Researcher: The target is a D-alanyl-D-alanine dipeptidase from Gammaproteobacteria, possibly a single domain of it.

Target sequence: MKNTHSLVEITPQSHDVILEIAYATENNFTGKPIYKKPLCLMHEAAANKLQRAIEVLEPMGLKLKIWDAFRPQEAQQELYRCAPDPEYVSHPQTGVRPHCRGIAIDLTLIDPFGNELEMGTEFDDFRPLAHHGNDQVSDLAQKNRLILAGAMNVAGFNPIQSEWWHYQLPDADQYPVLKESDIDSGIK

Starting 68-residue minibinder: MNIKNRLIVEIGDIIYNFVEYKSGTVILIYRYADADDLESPNAFKIPEVTPELKEAAWKLYREWKASR

Co-folded model of the target and the binder:
Amino acid sequence: MKNTHSLVEITPQSHDVILEIAYATENNFTGKPIYKKPLCLMHEAAANKLQRAIEVLEPMGLKLKIWDAFRPQEAQQELYRCAPDPEYVSHPQTGVRPHCRGIAIDLTLIDPFGNELEMGTEFDDFRPLAHHGNDQVSDLAQKNRLILAGAMNVAGFNPIQSEWWHYQLPDADQYPVLKESDIDSGIK
Amino acid sequence: MNIKNRLIVEIGDIIYNFVEYKSGTVILIYRYADADDLESPNAFKIPEVTPELKEAAWKLYREWKASR
């Protein structure tokens, strides 16, 4: 990367996380790779808070699996064209776009055997079953969503109501939307 | 991610994307067919899909699924 704009790379070595960057594969709601590379980048402030969440979860035998983080503006545009609904994808011109600011992360919990915890819906299930506080998912899913929310909130992240997997720094407007041309990461 | 099946159909000017997860959950996502052309007036427009069109699309999905 030429100019990092305070973005840092998150790796299993740097943060002891599992990476499964969904939009670098065909295994996402669009059916095609949106990213050229499976890089996990975050604003350094978010990366520091992520470390705190990992520390909170470690004594419980839990790890984080990351599905998405920094999303260049060009990728945001492509995702919105695939699902043009601001409830699913932040509008690429008028939306808040916290992923494009390097401050958002999509993730789940992993048990000591490497299995994803039951969370009630898959990643990018846009239905109300994915909303925080939903009581139609299993009791176990409700508990596990609260564990994730507690760890992420203690670390300093805020949820969004509609996606149990999504967390972001407060004050998104303090972080600029970034294009691939701004950072030359190779994601787009 | 746990995607098991996908069906993409175009009806008129709208593409209907059915995503089936391994859990058995199926979601329907739709967009205008010409949305990939960034100069199209539909590039970022939310398609207006009537209940009748939505049901027709679901009927095609069910028939496709049953034939497999």
């Amino acid at each position: 990367m030429k100019n990092t704009h305070s973005l840092v790379e998150i790796t299993p070595q740097s943060h002891d996380v599992i990476l499964e960057i969904a939009y670098a594969t065909e295994n996402n709601f669009t059916g095609k790779p949106i990213y050229k590379k499976p890089l996990c980048l975050m604003h350094e402030a978010a990366a520091n808070k992520l470390q705190r969440a990992i520390e909170v979860l470690e004594p419980m035998g839990l790890k984080l699996k990351i599905w998405d983080a920094f999303r260049p503006q060009e990728a945001q545009q492509e995702l919105y064209r695939c699902a043009p609904d601001p409830e699913y994808v932040s509008h690429p011109q008028t939306g808040v776009r916290p992923h494009c600011r390097g401050i958002a992360i999509d993730l789940t919990l992993i048990d000591p055997f490497g299995n994803e915890l039951e969370m009630g819906t898959e990643f990018d299930d846009f239905r109300p079953l994915a909303h925080h506080g939903n009581d139609q998912v299993s009791d176990l899913a409700q508990k596990n969503r609260l564990i994730l929310a507690g760890a992420m909130n203690v670390a300093g992240f805020n949820p969004i109501q509609s996606e149990w997997w999504h967390y972001q720094l407060p004050d998104a407007d303090q972080y600029p939307v970034l294009k691939e041309s701004d950072i030359d990461s190779g994601i787009k | 991610m746990n995607i098991k099946n996908r069906l993409i159909v175009e009806i008129g000017d709208i593409i209907y994307n059915f995503v089936e997860y391994k859990s058995g959950t199926v979601i329907l996502i739709y967009r205008y067919a010409d949305a990939d052309d960034l100069e199209s007036p539909n590039a970022f427009k939310i398609p207006e899909v009537t209940p009748e069109l939505k049901e027709a699309a679901w009927k095609l999905y069910r028939e496709w699924k049953a034939s497999r």

What is the site like?

Modeller: It is mostly loops, in three target stretches: around Asn27 and Phe29, from the helix bearing Tyr80 and Arg81 through Pro92, and from Glu122 to Arg127. All structures and binding outcomes here are computed predictions, not measurements. Each variant is compared with the reference, the best design so far.

Researcher: Binder Val19, on the second strand, grazes target Phe29. What does Val19 to Ile do?

Modeller: Predicted binding is about the same, so valine stays. Isoleucine rests against target Phe29, while binder Met1 loses target Ala22.

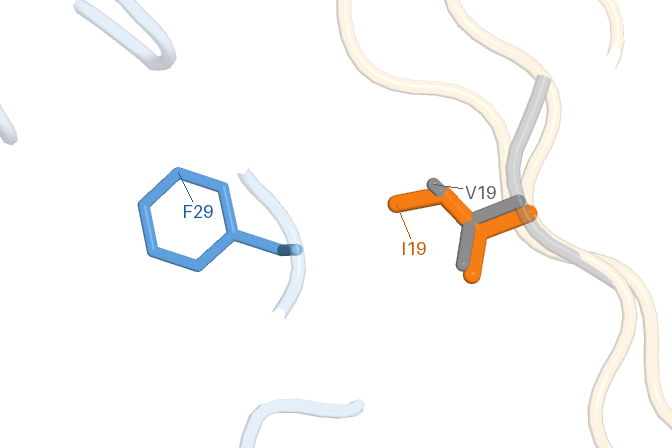
Val19 to Ile beside target Phe29, with the old side chain gray, the new one orange and target residues blue. Here and below, any dashes link polar atoms that lie close in one sampled model; a bond that most other predictions lack is treated as absent in the text.

Researcher: What about Tyr30 to Asp on the third strand, with Ala35 to Tyr in a loop? The originals lightly touch target Pro84 and Arg81, respectively.

Modeller: The pair is expected to hurt and is dropped. The binder can no longer be placed reliably, and either mutation could be responsible.

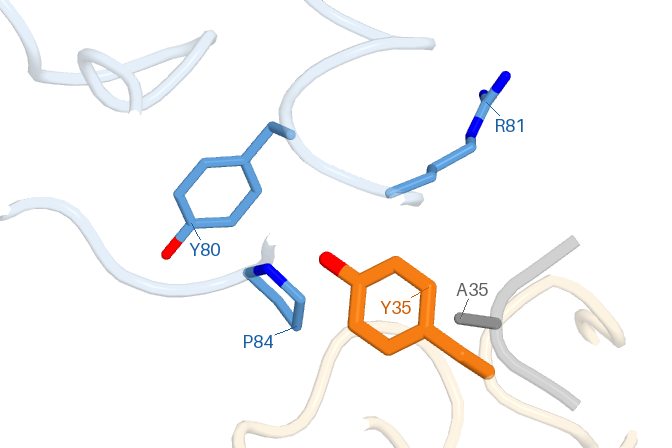
Ala35 to Tyr with target Tyr80, Arg81 and Pro84.

Researcher: Binder Arg31, on the third strand, lies against target Cys82 and Pro84. How does Arg31 to Asn fare?

Modeller: It roughly ties in silico, and arginine stays. Asparagine keeps both contacts and hydrogen-bonds to the backbone of target Arg81, suggesting that this position needs no positive charge.

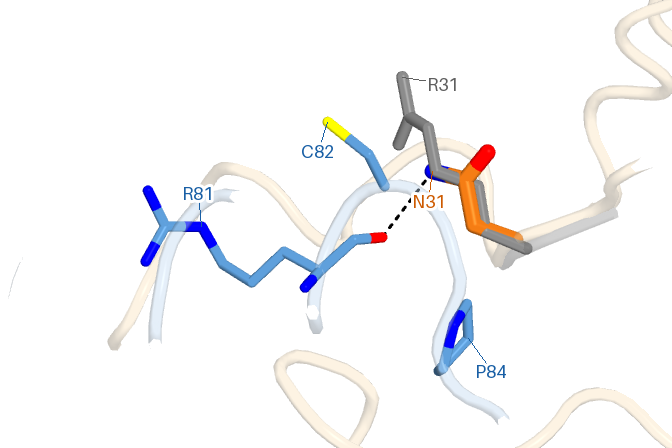
Arg31 to Asn with target Arg81, Cys82 and Pro84.

Researcher: Take Arg6 to Glu, Tyr21 to Arg and Ser40 to Asp together. Arg6, on the first strand, hydrogen-bonds to the target backbone at Asn28 and Phe29. Tyr21, on the second, does so at Asp124 and touches target Glu122. Loop residue Ser40 has no lasting contact.

Modeller: Predicted binding is far weaker, and the variant is discarded. No dependable pose emerges. Losing those backbone bonds may matter, but the mutations cannot be separated.

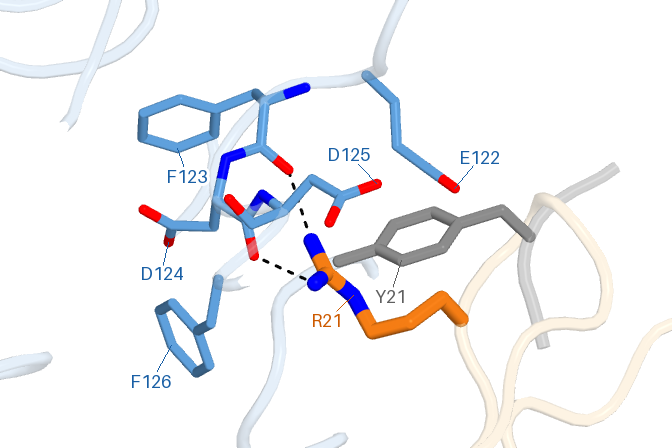
Tyr21 to Arg with the target stretch from Glu122 to Phe126.

Researcher: And Ile29 to Val with Ala35 to Ser? Ile29, on the third strand, meets target Phe29, Ala83 and Phe126, while Ala35 brushes target Arg81.

Modeller: Expected affinity hardly changes, so the reference stands. Valine loses target Phe29, which binder Val19 picks up, and serine hydrogen-bonds to the backbone of target Arg81. Gains and losses may cancel.

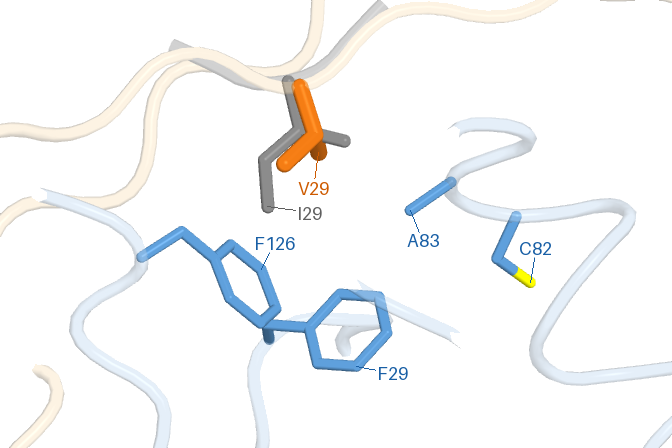
Ile29 to Val with target Phe29, Cys82, Ala83 and Phe126.

Researcher: In the binder's opening loop, Ile3 touches target Asn28, and its backbone hydrogen-bonds to target Asn27. What happens with Ile3 to Gly?

Modeller: It is expected to reduce affinity sharply and is rejected. The bound arrangement becomes uncertain. With no side chain, glycine probably leaves this segment too flexible.

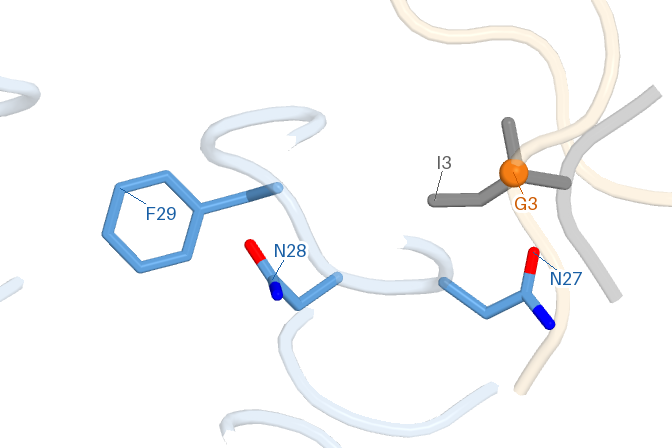
Ile3 to Gly with target Asn27, Asn28 and Phe29.

Researcher: How about Ala35 to Leu with Lys45 to Ile? These loop residues only skim target Arg81 and Pro84, respectively.

Modeller: That variant underperforms in silico and is set aside. It has no trustworthy pose. Bulk at binder position 35 may be unwelcome, though neither mutation is isolated.

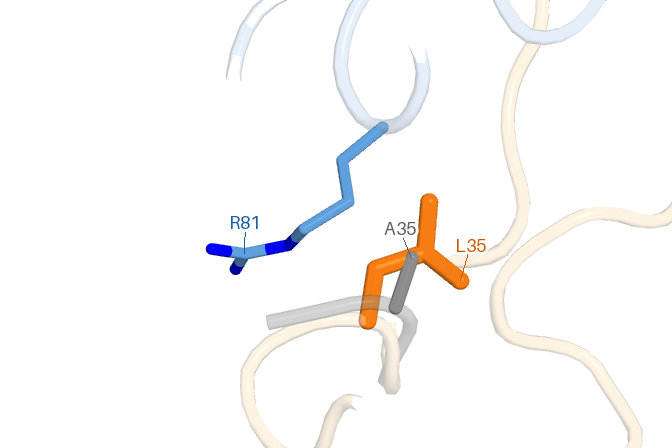
Ala35 to Leu beside target Arg81.

Researcher: Binder Ile27, on the third strand, leans on target Arg127. What of Ile27 to Tyr?

Modeller: It is inferior by the score, so isoleucine stays. No convincing complex results, perhaps because the ring is too large for the space.

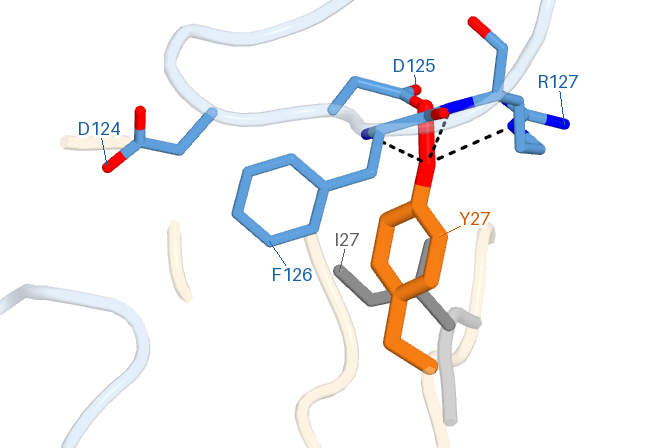
Ile27 to Tyr with target Asp124, Asp125, Phe126 and Arg127.

Researcher: Binder loop residue Ile46 sits against target Asp85 and Pro86. What does Ile46 to Lys do?

Modeller: It is expected to enhance affinity and becomes the reference. Lysine lies along target Pro84 and Asp85 and forms a salt bridge with the latter. A positive tip likely suits that carboxylate better than hydrocarbon does.

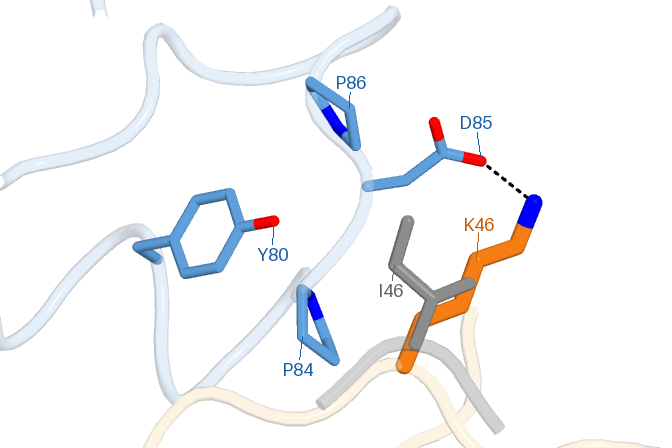
Ile46 to Lys with target Tyr80, Pro84, Asp85 and Pro86.

Researcher: Consider Arg6 to Thr, Asn17 to Tyr and Ser23 to Asn. Arg6 bonds to the target backbone at Asn28 and Phe29, and second-strand Asn17 at Phe29. Loop residue Ser23 grazes target Glu122.

Modeller: Predicted binding is weaker, so none is kept. Thr6 only brushes target Gly31, Tyr17 skims target Thr30 and Cys82, and Asn23 remains peripheral. The lost backbone hydrogen bonds are a plausible cause.

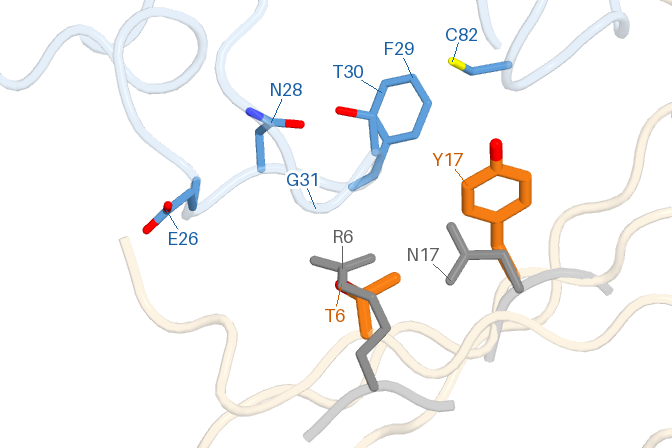
Arg6 to Thr and Asn17 to Tyr with target Asn28, Phe29, Thr30, Gly31 and Cys82.

Researcher: And Ile3 to Ser with Phe44 to Tyr? Ile3 contacts target Asn27 and Asn28, and loop residue Phe44 nestles among target Gln77, Tyr80, Arg81 and Pro92.

Modeller: This pair outperforms the reference in silico, and both carry forward. Tyr44 keeps the same partners, Ser3 shifts to target Glu26, and binder Met1 trades packing against target Asn27 for contacts with target Phe29 and Glu122. The contacts do not reveal which mutation helps.

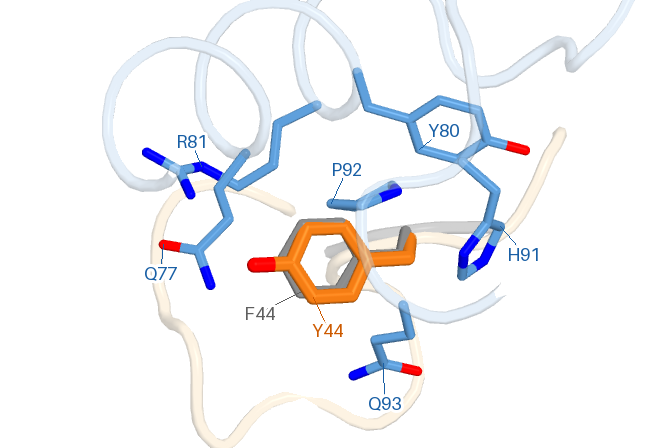
Phe44 to Tyr with target Gln77, Tyr80, Arg81 and Pro92.

Researcher: Binder Pro47, in a loop, just reaches target Pro84. How does Pro47 to Leu compare?

Modeller: It is expected to hurt, so proline remains. Leucine finds no consistent contact. Proline's rigidity may help position neighbouring binder Lys46.

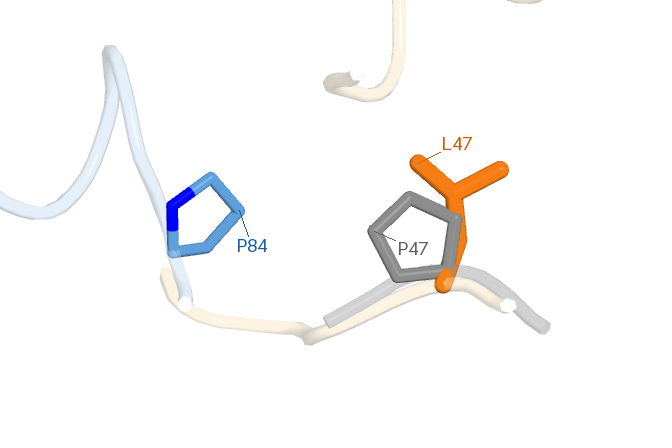
Pro47 to Leu beside target Pro84.

Researcher: Binder Lys46 touches target Pro84 and pairs with target Asp85. What about Lys46 to Val?

Modeller: Predicted binding is much weaker, and lysine stays. Valine makes only glancing contact with target Tyr80 and Pro84. Like isoleucine it cannot form the salt bridge, and its shorter reach probably costs packing too.

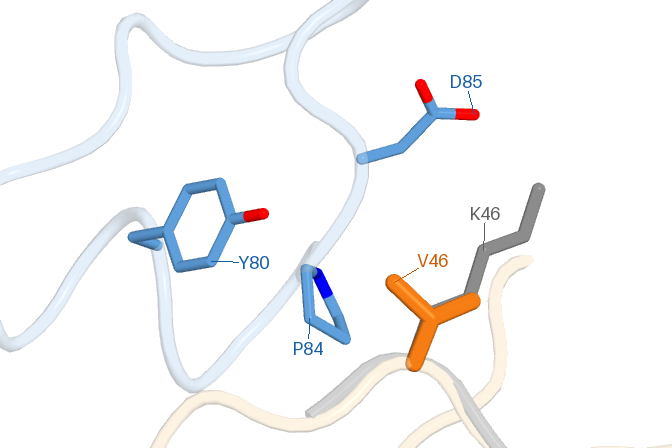
Lys46 to Val with target Tyr80, Pro84 and Asp85.

Researcher: Binder loop residue Leu38 rests on target Arg81. What follows from Leu38 to Pro?

Modeller: The variant is superior by the score and becomes the reference. Proline keeps that contact. Target Arg81 loses a salt bridge to binder Asp36, but gains packing from binder Ala43 and hydrogen bonds with binder Tyr44 and the Ala35 backbone. Proline may hold the loop in a shape that fits around the arginine.

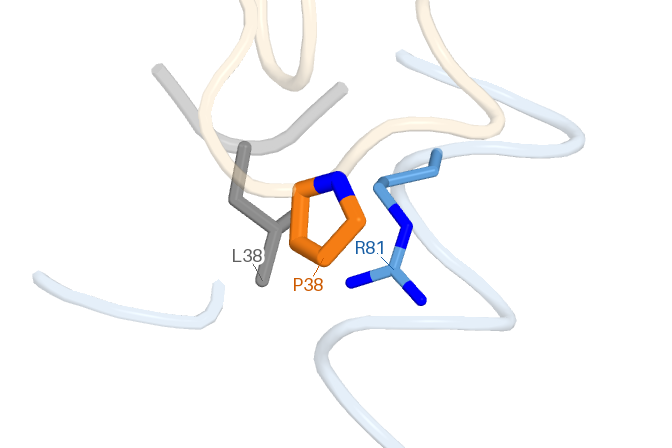
Leu38 to Pro beside target Arg81.

Researcher: With binder Ala35 now bonded through its backbone to target Arg81, what does Ala35 to Gln do?

Modeller: It underperforms badly in silico, so alanine stays. Glutamine keeps the bond and adds contact with target Pro84, while binder Ala43 leaves target Arg81. Crowding of the loop is possible, but the contacts hardly explain so large a drop.

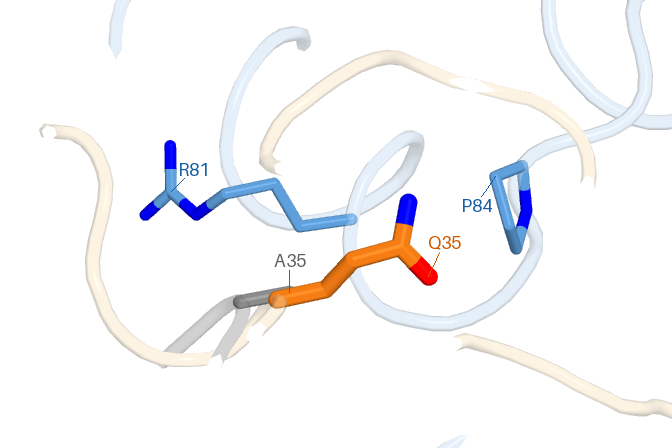
Ala35 to Gln with target Arg81 and Pro84.

Researcher: Binder Tyr44 sits among target Gln77, Tyr80, Arg81 and Pro92, hydrogen-bonding to the arginine. And Tyr44 to Trp?

Modeller: It is expected to reduce affinity greatly and is not kept. Tryptophan retains those neighbours but loses the hydrogen bond, and binder Ala35, Pro38 and Ala43 all let go of target Arg81. The larger ring likely displaces the loop.

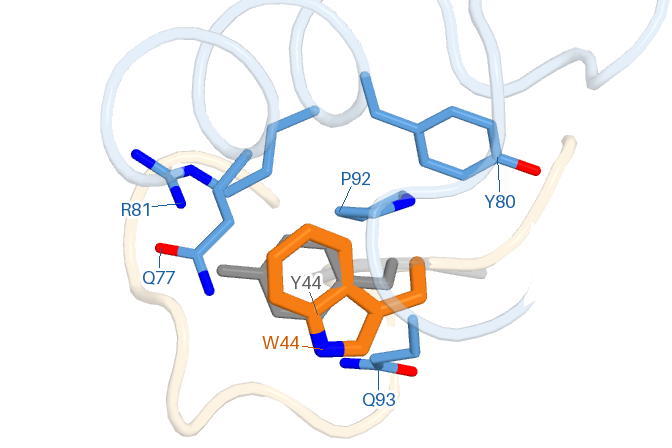
Tyr44 to Trp with target Gln77, Tyr80, Arg81 and Pro92.

Researcher: What about Ser3 to Ile, Tyr21 to Phe and Lys22 to Arg? Ser3 now only brushes target Glu26 and Asn27. Tyr21 touches target Glu122, Asp124 and Asp125, bonding to the Asp124 backbone. Loop residue Lys22 contacts target Glu122 by packing and a backbone hydrogen bond.

Modeller: Predicted binding is stronger, and all three carry forward. Ile3 regains its backbone bond to target Asn27 and lies against Asn27 and Asn28, while binder Met1 again bonds to that same Asn27. Phe21 keeps target Glu122 and Asp125 without the hydroxyl's bond. Arg22 scarcely reaches target Glu122, which bonds to binder Ser23 instead. A better anchored opening loop may contribute, but no single mutation can be credited.

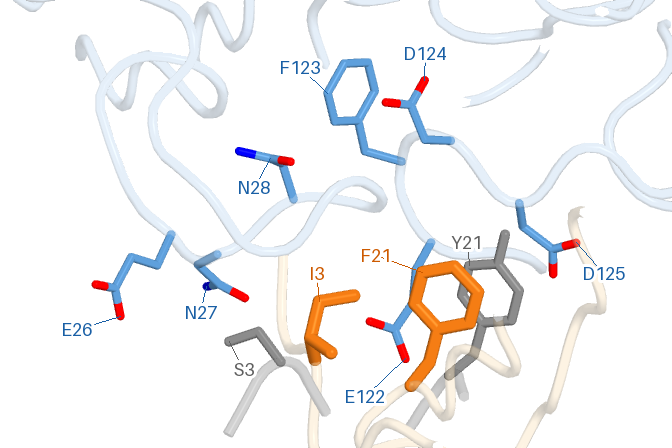
Tyr21 to Phe and Ser3 to Ile with target Glu26 to Asn28 and Glu122 to Asp125.

Researcher: Which design is best overall?

Modeller: That variant, whose predicted binding is far stronger than the start's, with a confidently modelled interface. It carries Tyr21 to Phe, Lys22 to Arg, Leu38 to Pro, Phe44 to Tyr and Ile46 to Lys.

Its sequence: MNIKNRLIVEIGDIIYNFVEFRSGTVILIYRYADADDPESPNAYKKPEVTPELKEAAWKLYREWKASR

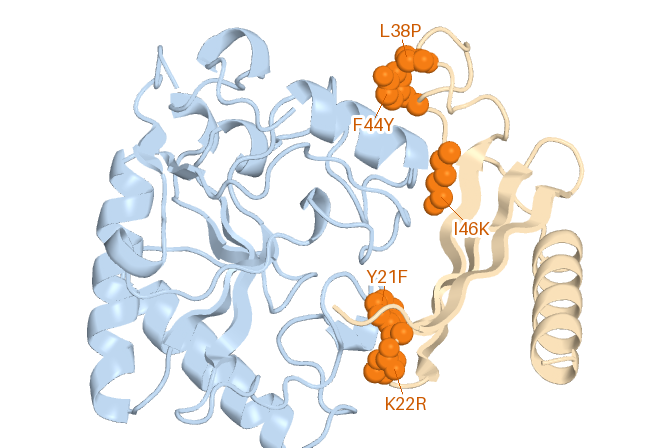
The final complex, with the target pale blue, the binder pale orange and side chains that differ from the start as orange spheres.

Researcher: What does this target want from a binder?

Modeller: The predictions favor a long, positive side chain at binder position 46, facing target Asp85. They also favor a loop fitted around target Arg81, with proline at 38, tyrosine at 44 and a small residue at 35.

Binder Met1 and Ile3 anchor near target Asn27, while binder Arg6 and Asn17 offer polar side chains to the nearby target backbone. Binder Ile29 covers the hydrophobic patch of target Phe29, Ala83 and Phe126, binder Phe21 lays a ring against target Glu122 and Asp125, and binder Ile27 meets target Arg127. Positions 19, 29 and 31 tolerate the substitutions tried.

On the binder, the predictions argue against glycine at 3, tyrosine at 27, bulk at 35, tryptophan at 44, valine at 46 and leucine at 47. Replacing Arg6 also looks risky, though that evidence comes only from combined mutations.